Scientist: The target is the SnoaL-like domain-containing protein from Actinomycetes.
Target sequence: MADPDLLVERYLAALEAADLDAVLALFAPDATVVSPLYGTLPAREFYPVLFADTAESRLTLKATMRGTRDGRDLVSFWFDFDWTLASGEPAPFSVVDVAELDEEGRIERLTIVYDTAPIRGAFDRQRPDVDQDEATAGA
Starting binder sequence: SLSREERQRRAAAAIVNGLQSAVIRENANEYALKALLRMVRSPAYRRRLIRRLGGNARAADAAIREMRAFLERQLAEVRRRQ
Every structure and every effect on binding discussed here comes from a prediction model, not from a laboratory test.
Is binding to the target worse or better with Arg25Glu and Lys34His together?

Colleague: Worse, and by a large margin in the prediction. A mutant becomes the baseline only if it is predicted to bind better, so the baseline stays. In it, the binder's Arg25, on helix 1, forms a salt bridge with the target's Asp21 and hydrogen-bonds to that residue's backbone. Glu25 keeps neither contact, probably because two negative charges repel. Lys34, on helix 2, only grazes the target's Glu134, and His34 has no steady contact. The modelled pose also shifts, and the two changes can't be separated.

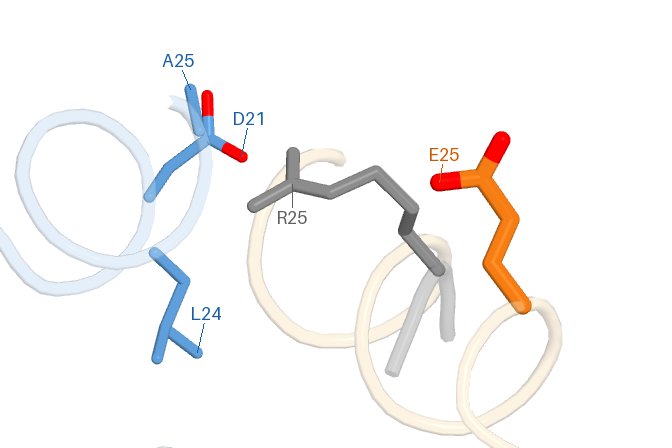
Close-up of Arg25Glu with the target's Asp21, Leu24 and Ala25; the old side chain is gray, the new one orange and the target's residues blue. Here and below, any dashes link polar atoms that lie close in one sampled model; the discussion ignores those that don't recur across predictions.

Scientist: Comment on whether Ala22Thr with Glu26Leu favours or disfavours binding to the target.

Colleague: It disfavours binding, strongly, by prediction. Both positions are on helix 1. Ala22 rests against the target's Leu20 and Asp21; Thr22 instead hydrogen-bonds to Asp21 and touches Leu24. Glu26 lies against the target's Leu24, and Leu26 adds Arg44. Elsewhere, the binder's Arg25 loses its hydrogen bond to the backbone of Asp21, and its Met39 loses Ala52. The new contacts look reasonable on paper, so they don't explain so large a drop. The baseline is unchanged.

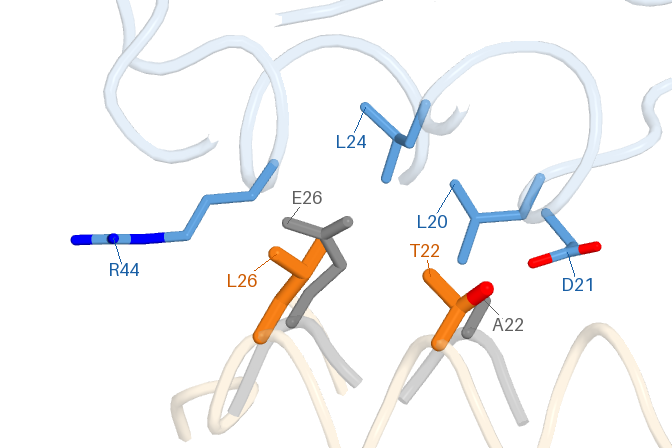
Close-up of Ala22Thr and Glu26Leu with the target's Leu20, Asp21, Leu24 and Arg44.

Scientist: Predict the direction in which Arg25Glu plus Arg48Leu shifts affinity for the target.

Colleague: Downward; affinity likely drops a great deal. The model finds no dependable pose, so the new contacts are unknown. Arg25Glu again puts a negative charge where the baseline pairs Arg25 with the target's Asp21. On helix 3, Arg48 has only light contact with the target, around Ala18 and the stretch from Thr54 to Ser57. Leucine removes a positive charge near the target's Glu56, but this mutant can't show how much that matters.

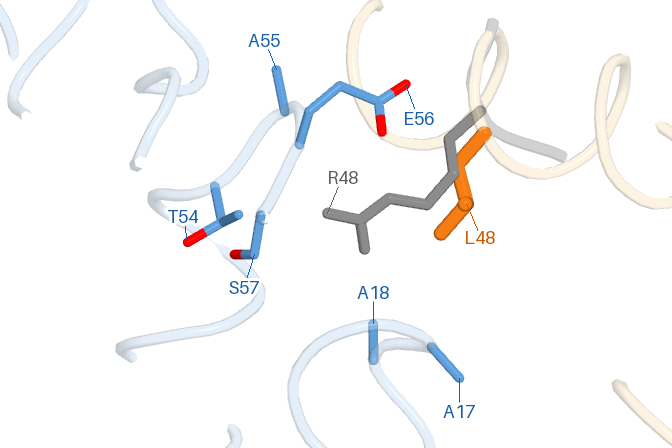
Close-up of Arg48Leu, laid onto the earlier design's pose, with the target's Ala17, Ala18, Thr54, Ala55, Glu56 and Ser57.

Scientist: I'm tempted to drop Ala35Leu with Leu36Lys from the panel. Would that mean missing a better binder?

Colleague: No, drop it; predicted binding declines sharply. These neighbours sit on helix 2. Ala35 nestles against the target's Pro48 and Val49, while Leu36 covers Leu20 and Pro48. The model offers no reliable pose for the mutant. One plausible reason is that Lys36 brings a charge to a greasy patch, though the bulkier Leu35 could be equally to blame.

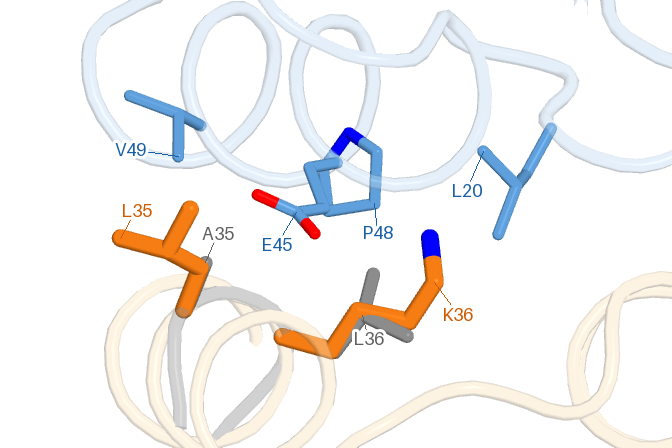
Close-up of Ala35Leu and Leu36Lys, laid onto the earlier design's pose, with the target's Leu20, Glu45, Pro48 and Val49.

Scientist: Is binding worse or better with Ala32Ser and Arg38Ile?

Colleague: Much worse, as modelled. Both are on helix 2. In the baseline, Ala32 touches the target's Pro48. Arg38 lies along Ala52 and forms a salt bridge with Asp53, although the target's Arg127, of like charge, is close by. Isoleucine can't form that salt bridge, which may be the larger loss. The mutant's pose is too uncertain to read, and Ala32Ser isn't tested alone.

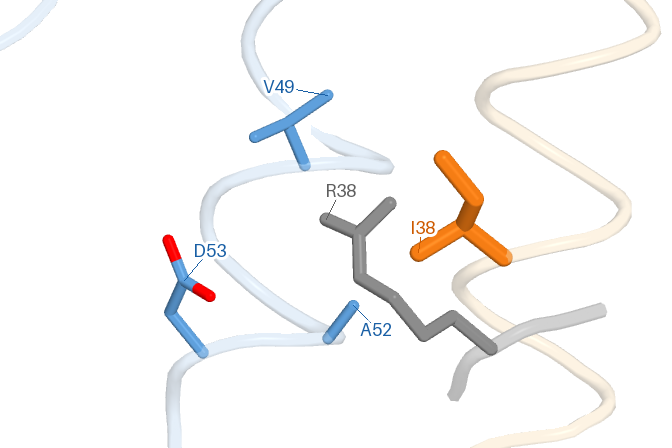
Close-up of Arg38Ile with the target's Val49, Ala52 and Asp53.

Scientist: Comment on whether Ala44Leu with Arg52Ile favours or disfavours binding.

Colleague: It disfavours binding, with a large predicted loss. Both positions are on helix 3. Ala44 sits against the target's Ala55 and Ala86, and Arg52's side chain hydrogen-bonds to the backbone of Ala17. Isoleucine has no polar group to replace that bond, and Leu44 needs more room than alanine. Either could contribute; with no trustworthy pose, the prediction doesn't say which.

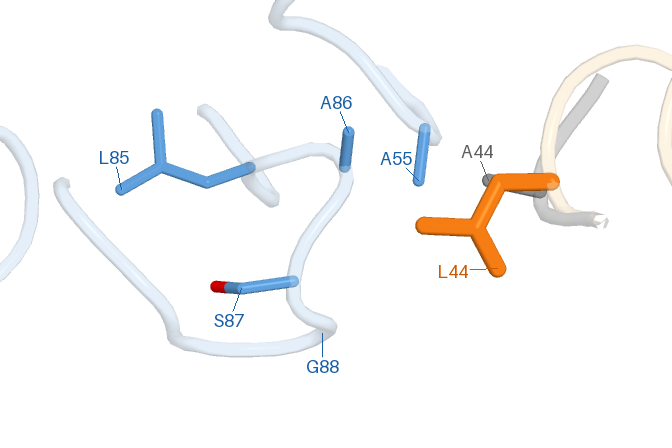
Close-up of Ala44Leu with the target's Ala55, Leu85, Ala86, Ser87 and Gly88.

Scientist: Predict the direction in which Ala22His plus Arg52Met shifts affinity.

Colleague: Downward; affinity likely falls far. Histidine is much larger than the Ala22 that fits against the target's Leu20 and Asp21. Methionine, like isoleucine, can't replace Arg52's hydrogen bond to the backbone of the target's Ala17. Those are possible reasons only, because the model doesn't settle on a pose.

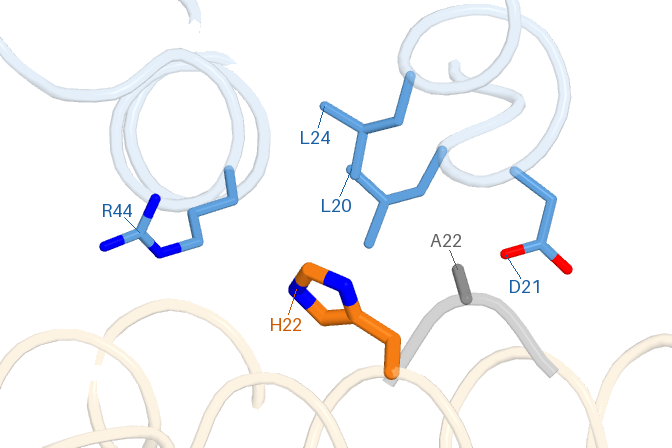
Close-up of Ala22His with the target's Leu20, Asp21, Leu24 and Arg44.

Scientist: I'm tempted to drop Arg38Trp with Arg52Glu. Would that mean missing a better binder?

Colleague: No, drop it; the prediction is far worse. Tryptophan offers a broad surface near the target's Ala52 but gives up Arg38's salt bridge with Asp53. Glu52 replaces the arginine that bonds to Ala17's backbone and reverses its charge. Lost positive charge is a fair suspicion at both sites, but the two losses come together and the pose is unclear.

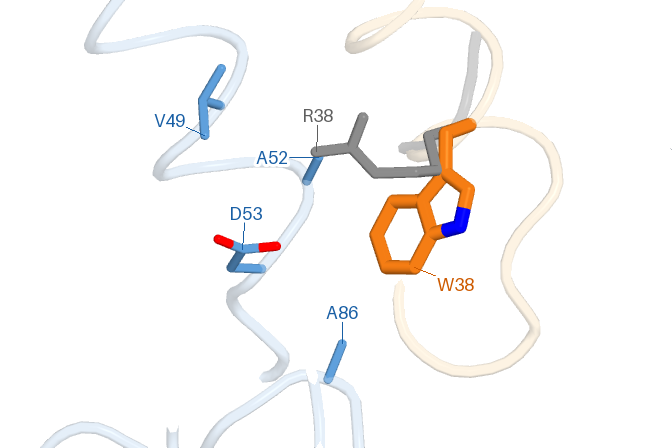
Close-up of Arg38Trp, laid onto the earlier design's pose, with the target's Val49, Ala52, Asp53 and Ala86.

Scientist: Is binding worse or better with Asn29Leu and Arg38Ser?

Colleague: Worse again, and heavily so in the model. Asn29 lies in the loop between helices 1 and 2, where it hydrogen-bonds to the target's Glu45. Leucine can't make that bond, and Ser38 is too short and uncharged to keep the salt bridge with Asp53. Two polar contacts are therefore at risk at once, and no firm pose shows what replaces them.

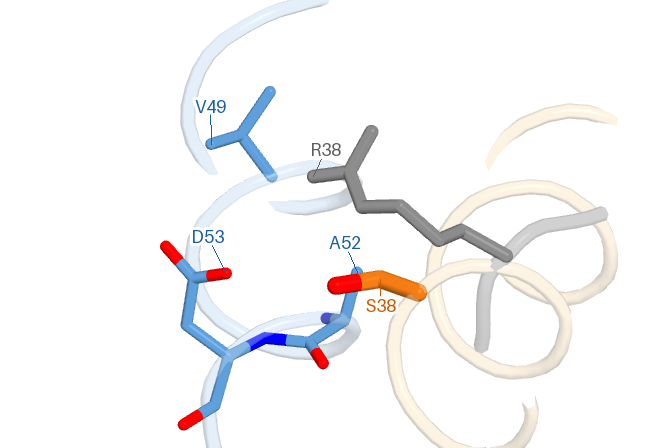
Close-up of Arg38Ser, laid onto the earlier design's pose, with the target's Val49, Ala52 and Asp53.

Scientist: Comment on whether Asn29Gln with Arg48Lys favours or disfavours binding. Both look conservative.

Colleague: It disfavours binding, and the predicted drop is large despite the mild chemistry. Glutamine keeps asparagine's amide on a longer side chain, and lysine keeps arginine's positive charge. The baseline contacts, Asn29 with the target's Glu45 and Arg48's light touch near Glu56, don't explain so big a fall. The model gives no usable pose to help.

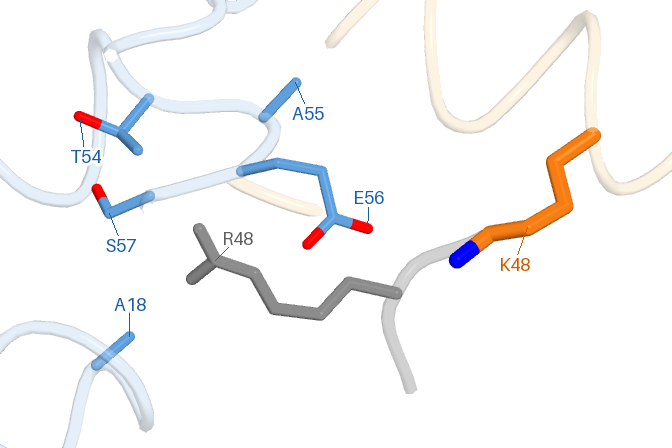
Close-up of Arg48Lys, laid onto the earlier design's pose, with the target's Ala18, Thr54, Ala55, Glu56 and Ser57.

Scientist: Predict the direction in which Asn29Lys plus Lys34Asn shifts affinity.

Colleague: Downward; affinity likely drops steeply. That is hard to rationalise, since Lys29 would bring a positive charge towards the target's Glu45, which ought to suit it. Lys34 only brushes the target's Glu134, so its loss looks minor. The contacts leave this result unexplained, and the pose is not resolved.

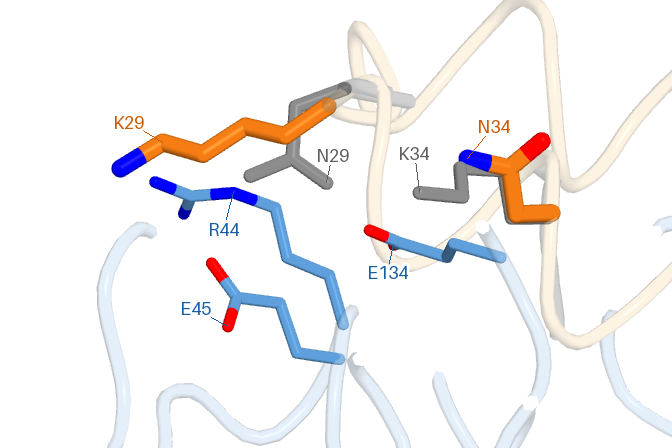
Close-up of Asn29Lys and Lys34Asn, laid onto the earlier design's pose, with the target's Arg44, Glu45 and Glu134.

Scientist: I'm tempted to drop Arg7Glu with Ala28Met. Would that mean missing a better binder?

Colleague: Yes, keep it; it is predicted to bind better, and both changes carry forward into a new baseline. Ala28, in the loop before Asn29, touches nothing steadily, whereas Met28 reaches the target's Leu20 and Pro48. That added nonpolar contact is the likeliest reason. Residue 7, on helix 1, has no steady contact before or after, but its share isn't isolated. The gain comes despite losing Arg25's bond to Asp21's backbone and Ala44's contact with Ala86.

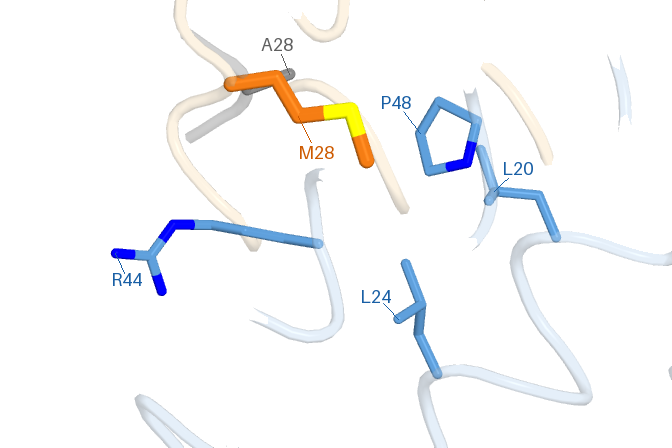
Close-up of Ala28Met with the target's Leu20, Leu24, Arg44 and Pro48.

Scientist: On that new baseline, is binding worse or better with Leu36Ala and Met39Trp?

Colleague: Better, by prediction, so these two changes join Arg7Glu and Ala28Met in the baseline. On helix 2, Met39 touches the target's Phe51 and Ala52; Trp39 covers those and adds Ala18 and Leu20. Its large aromatic surface probably outweighs what Ala36 gives up, since that residue now hardly meets Pro48. Arg25 regains its hydrogen bond to Asp21's backbone, and Arg48's side chain now bonds to the backbone of Glu16 instead of Ala55. Met28 keeps Leu20 but leaves Pro48.

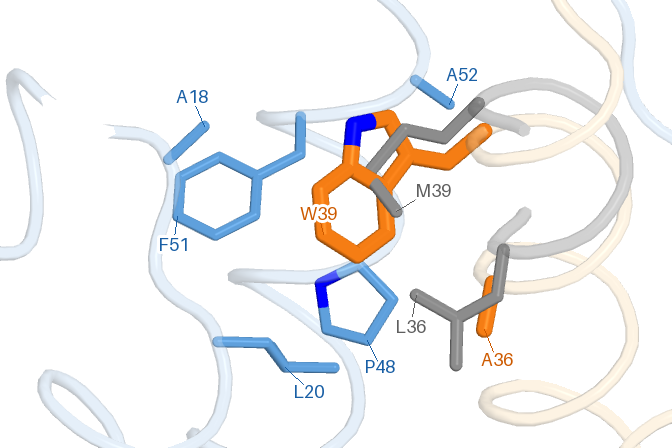
Close-up of Leu36Ala and Met39Trp with the target's Ala18, Leu20, Pro48, Phe51 and Ala52.

Scientist: Comment on whether Gly18Lys with Arg25Leu favours or disfavours binding.

Colleague: It disfavours binding, with a large modelled loss, so the baseline stays. Gly18, on helix 1, scarcely meets the target's Asp21. Lys18 gains a salt bridge with Asp19 and contact with Asp21. Leu25, however, has no steady contact, where Arg25 had its salt bridge and hydrogen bond to Asp21 and also touched Ala25 of the target. The new salt bridge apparently doesn't make up for that.

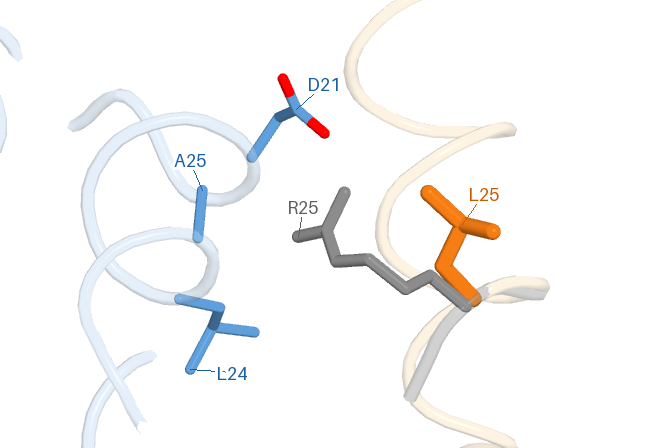
Close-up of Arg25Leu with the target's Asp21, Leu24 and Ala25.

Scientist: Predict the direction in which Arg25Val plus Met28Val shifts affinity.

Colleague: Downward; affinity likely drops by a wide margin. Valine can't form Arg25's salt bridge with the target's Asp21. At position 28 it is nonpolar like methionine but shorter, so it may reach Leu20 less well. The pose can't be trusted, and the blame can't be divided.

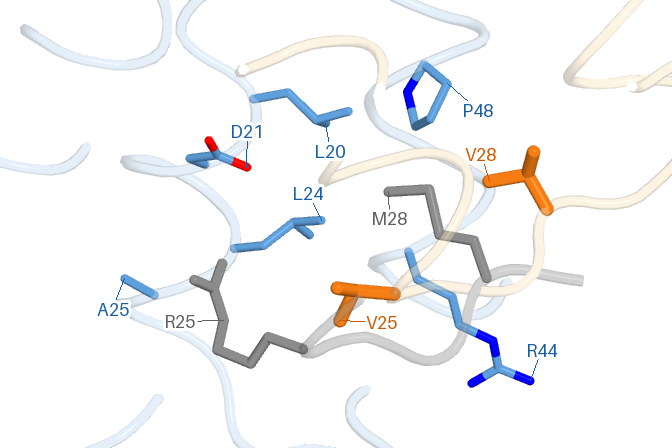
Close-up of Arg25Val and Met28Val with the target's Leu20, Asp21, Leu24, Ala25, Arg44 and Pro48.

Scientist: I'm tempted to drop Glu26Phe with Ala36Leu. Would that mean missing a better binder?

Colleague: No, it is predicted to bind about the same, and the baseline stays. Phe26 keeps its backbone hydrogen bond to the target's Arg44 and its contact with Leu24, adds Asp21 and Ala25, but no longer lies against Arg44's side. Leu36 recovers Leu20 and Pro48. Meanwhile Trp39 loses Leu20 but gains a hydrogen bond to Phe51's backbone, and Arg25 loses its bond to Asp21's backbone. Gains and losses seem to cancel.

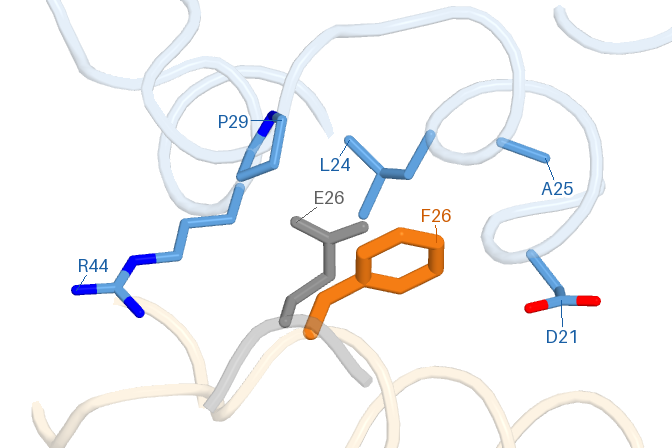
Close-up of Glu26Phe with the target's Asp21, Leu24, Ala25, Pro29 and Arg44.

Scientist: Is binding worse or better with Trp39Gln and Arg48Gln?

Colleague: Far worse, according to the model. Trp39 covers the target's Ala18, Leu20, Phe51 and Ala52, a mostly nonpolar surface that polar glutamine suits poorly. Arg48 in this baseline has a salt bridge with Glu56 as well as its bond to Glu16's backbone, and uncharged Gln48 can't keep the salt bridge. Either loss could matter, and no clear pose emerges.

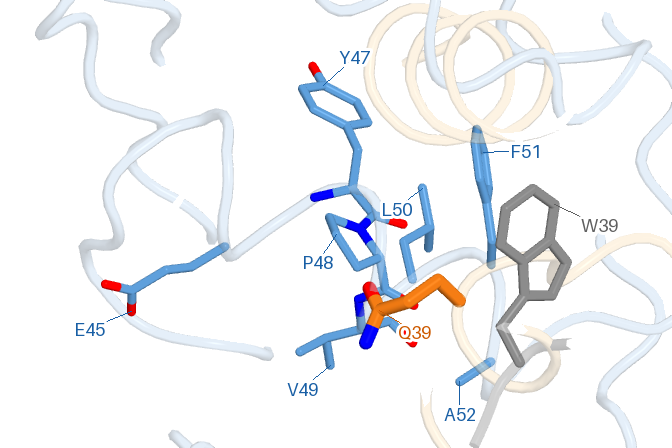
Close-up of Trp39Gln, laid onto the earlier design's pose, with the target's Glu45, Tyr47, Pro48, Val49, Leu50, Phe51 and Ala52.

Scientist: Comment on whether Gly18Glu with Met28Arg favours or disfavours binding.

Colleague: It disfavours binding, again with a large predicted drop. Glu18 would bring a negative charge near the target's Asp21, and Arg28 would put a charge where Met28 meets the nonpolar Leu20. Both look unfavourable, but without a reliable pose neither can be singled out.

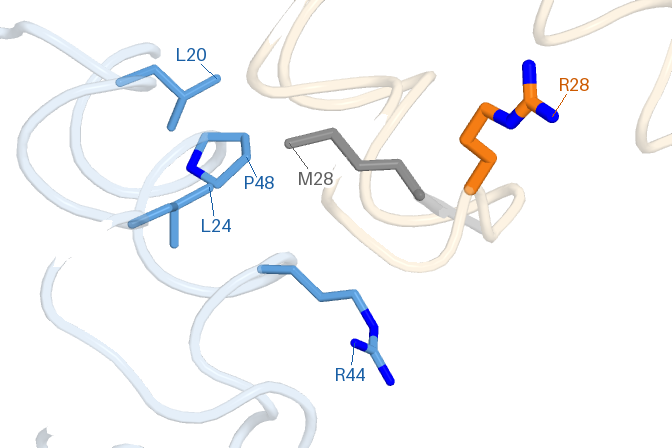
Close-up of Met28Arg, laid onto the earlier design's pose, with the target's Leu20, Leu24, Arg44 and Pro48.

Scientist: Which design stands as the overall best?

Colleague: The baseline with Arg7Glu, Ala28Met, Leu36Ala and Met39Trp. It is predicted to bind better than the start, with a confident modelled interface.
Best design sequence: SLSREEEQRRAAAAIVNGLQSAVIRENMNEYALKAALRWVRSPAYRRRLIRRLGGNARAADAAIREMRAFLERQLAEVRRRQ

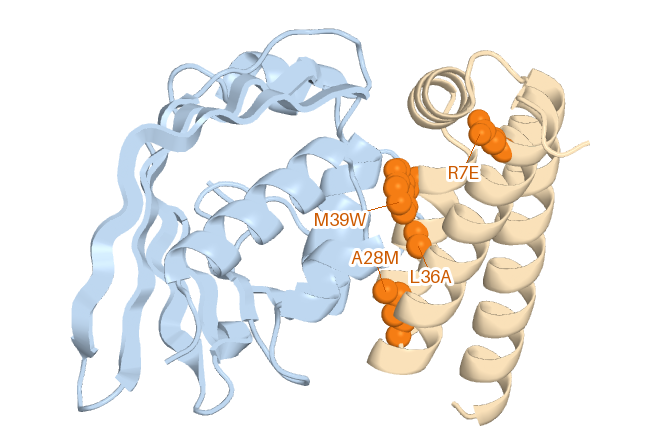
The whole final complex, with the target in pale blue, the binder in pale orange and the side chains that differ from the start as orange spheres.

Scientist: So what does this target want from a binder?

Colleague: The predictions favour nonpolar side chains against its greasy patch and positive ones beside its acids. Trp39 serves the patch formed by Ala18, Leu20, Phe51 and Ala52, and Met28 adds cover on Leu20. Glutamine at 39, and valine or arginine at 28, all appear in mutants that fare far worse. Position 36 is more forgiving: alanine and leucine both appear in good designs, while lysine appears only in a poor one.

For charge, keep Arg25 facing Asp21 and Arg38 facing Asp53; every replacement tried at either comes with a large predicted loss. Arg48 and Arg51 both pair with Glu56. Leucine, lysine and glutamine all fail at 48, while 51 is untested. Arg52 and Asn29 also look worth keeping, though why even Gln29 and Lys29 fail is unclear.

Avoid negative charge near Asp21, and be wary of bulk at Ala22, Ala35 and Ala44, which sit close to the target. The doubt is that every mutant carries two changes, so these lessons are firmest where several different partners give the same result, as at 25 and 38.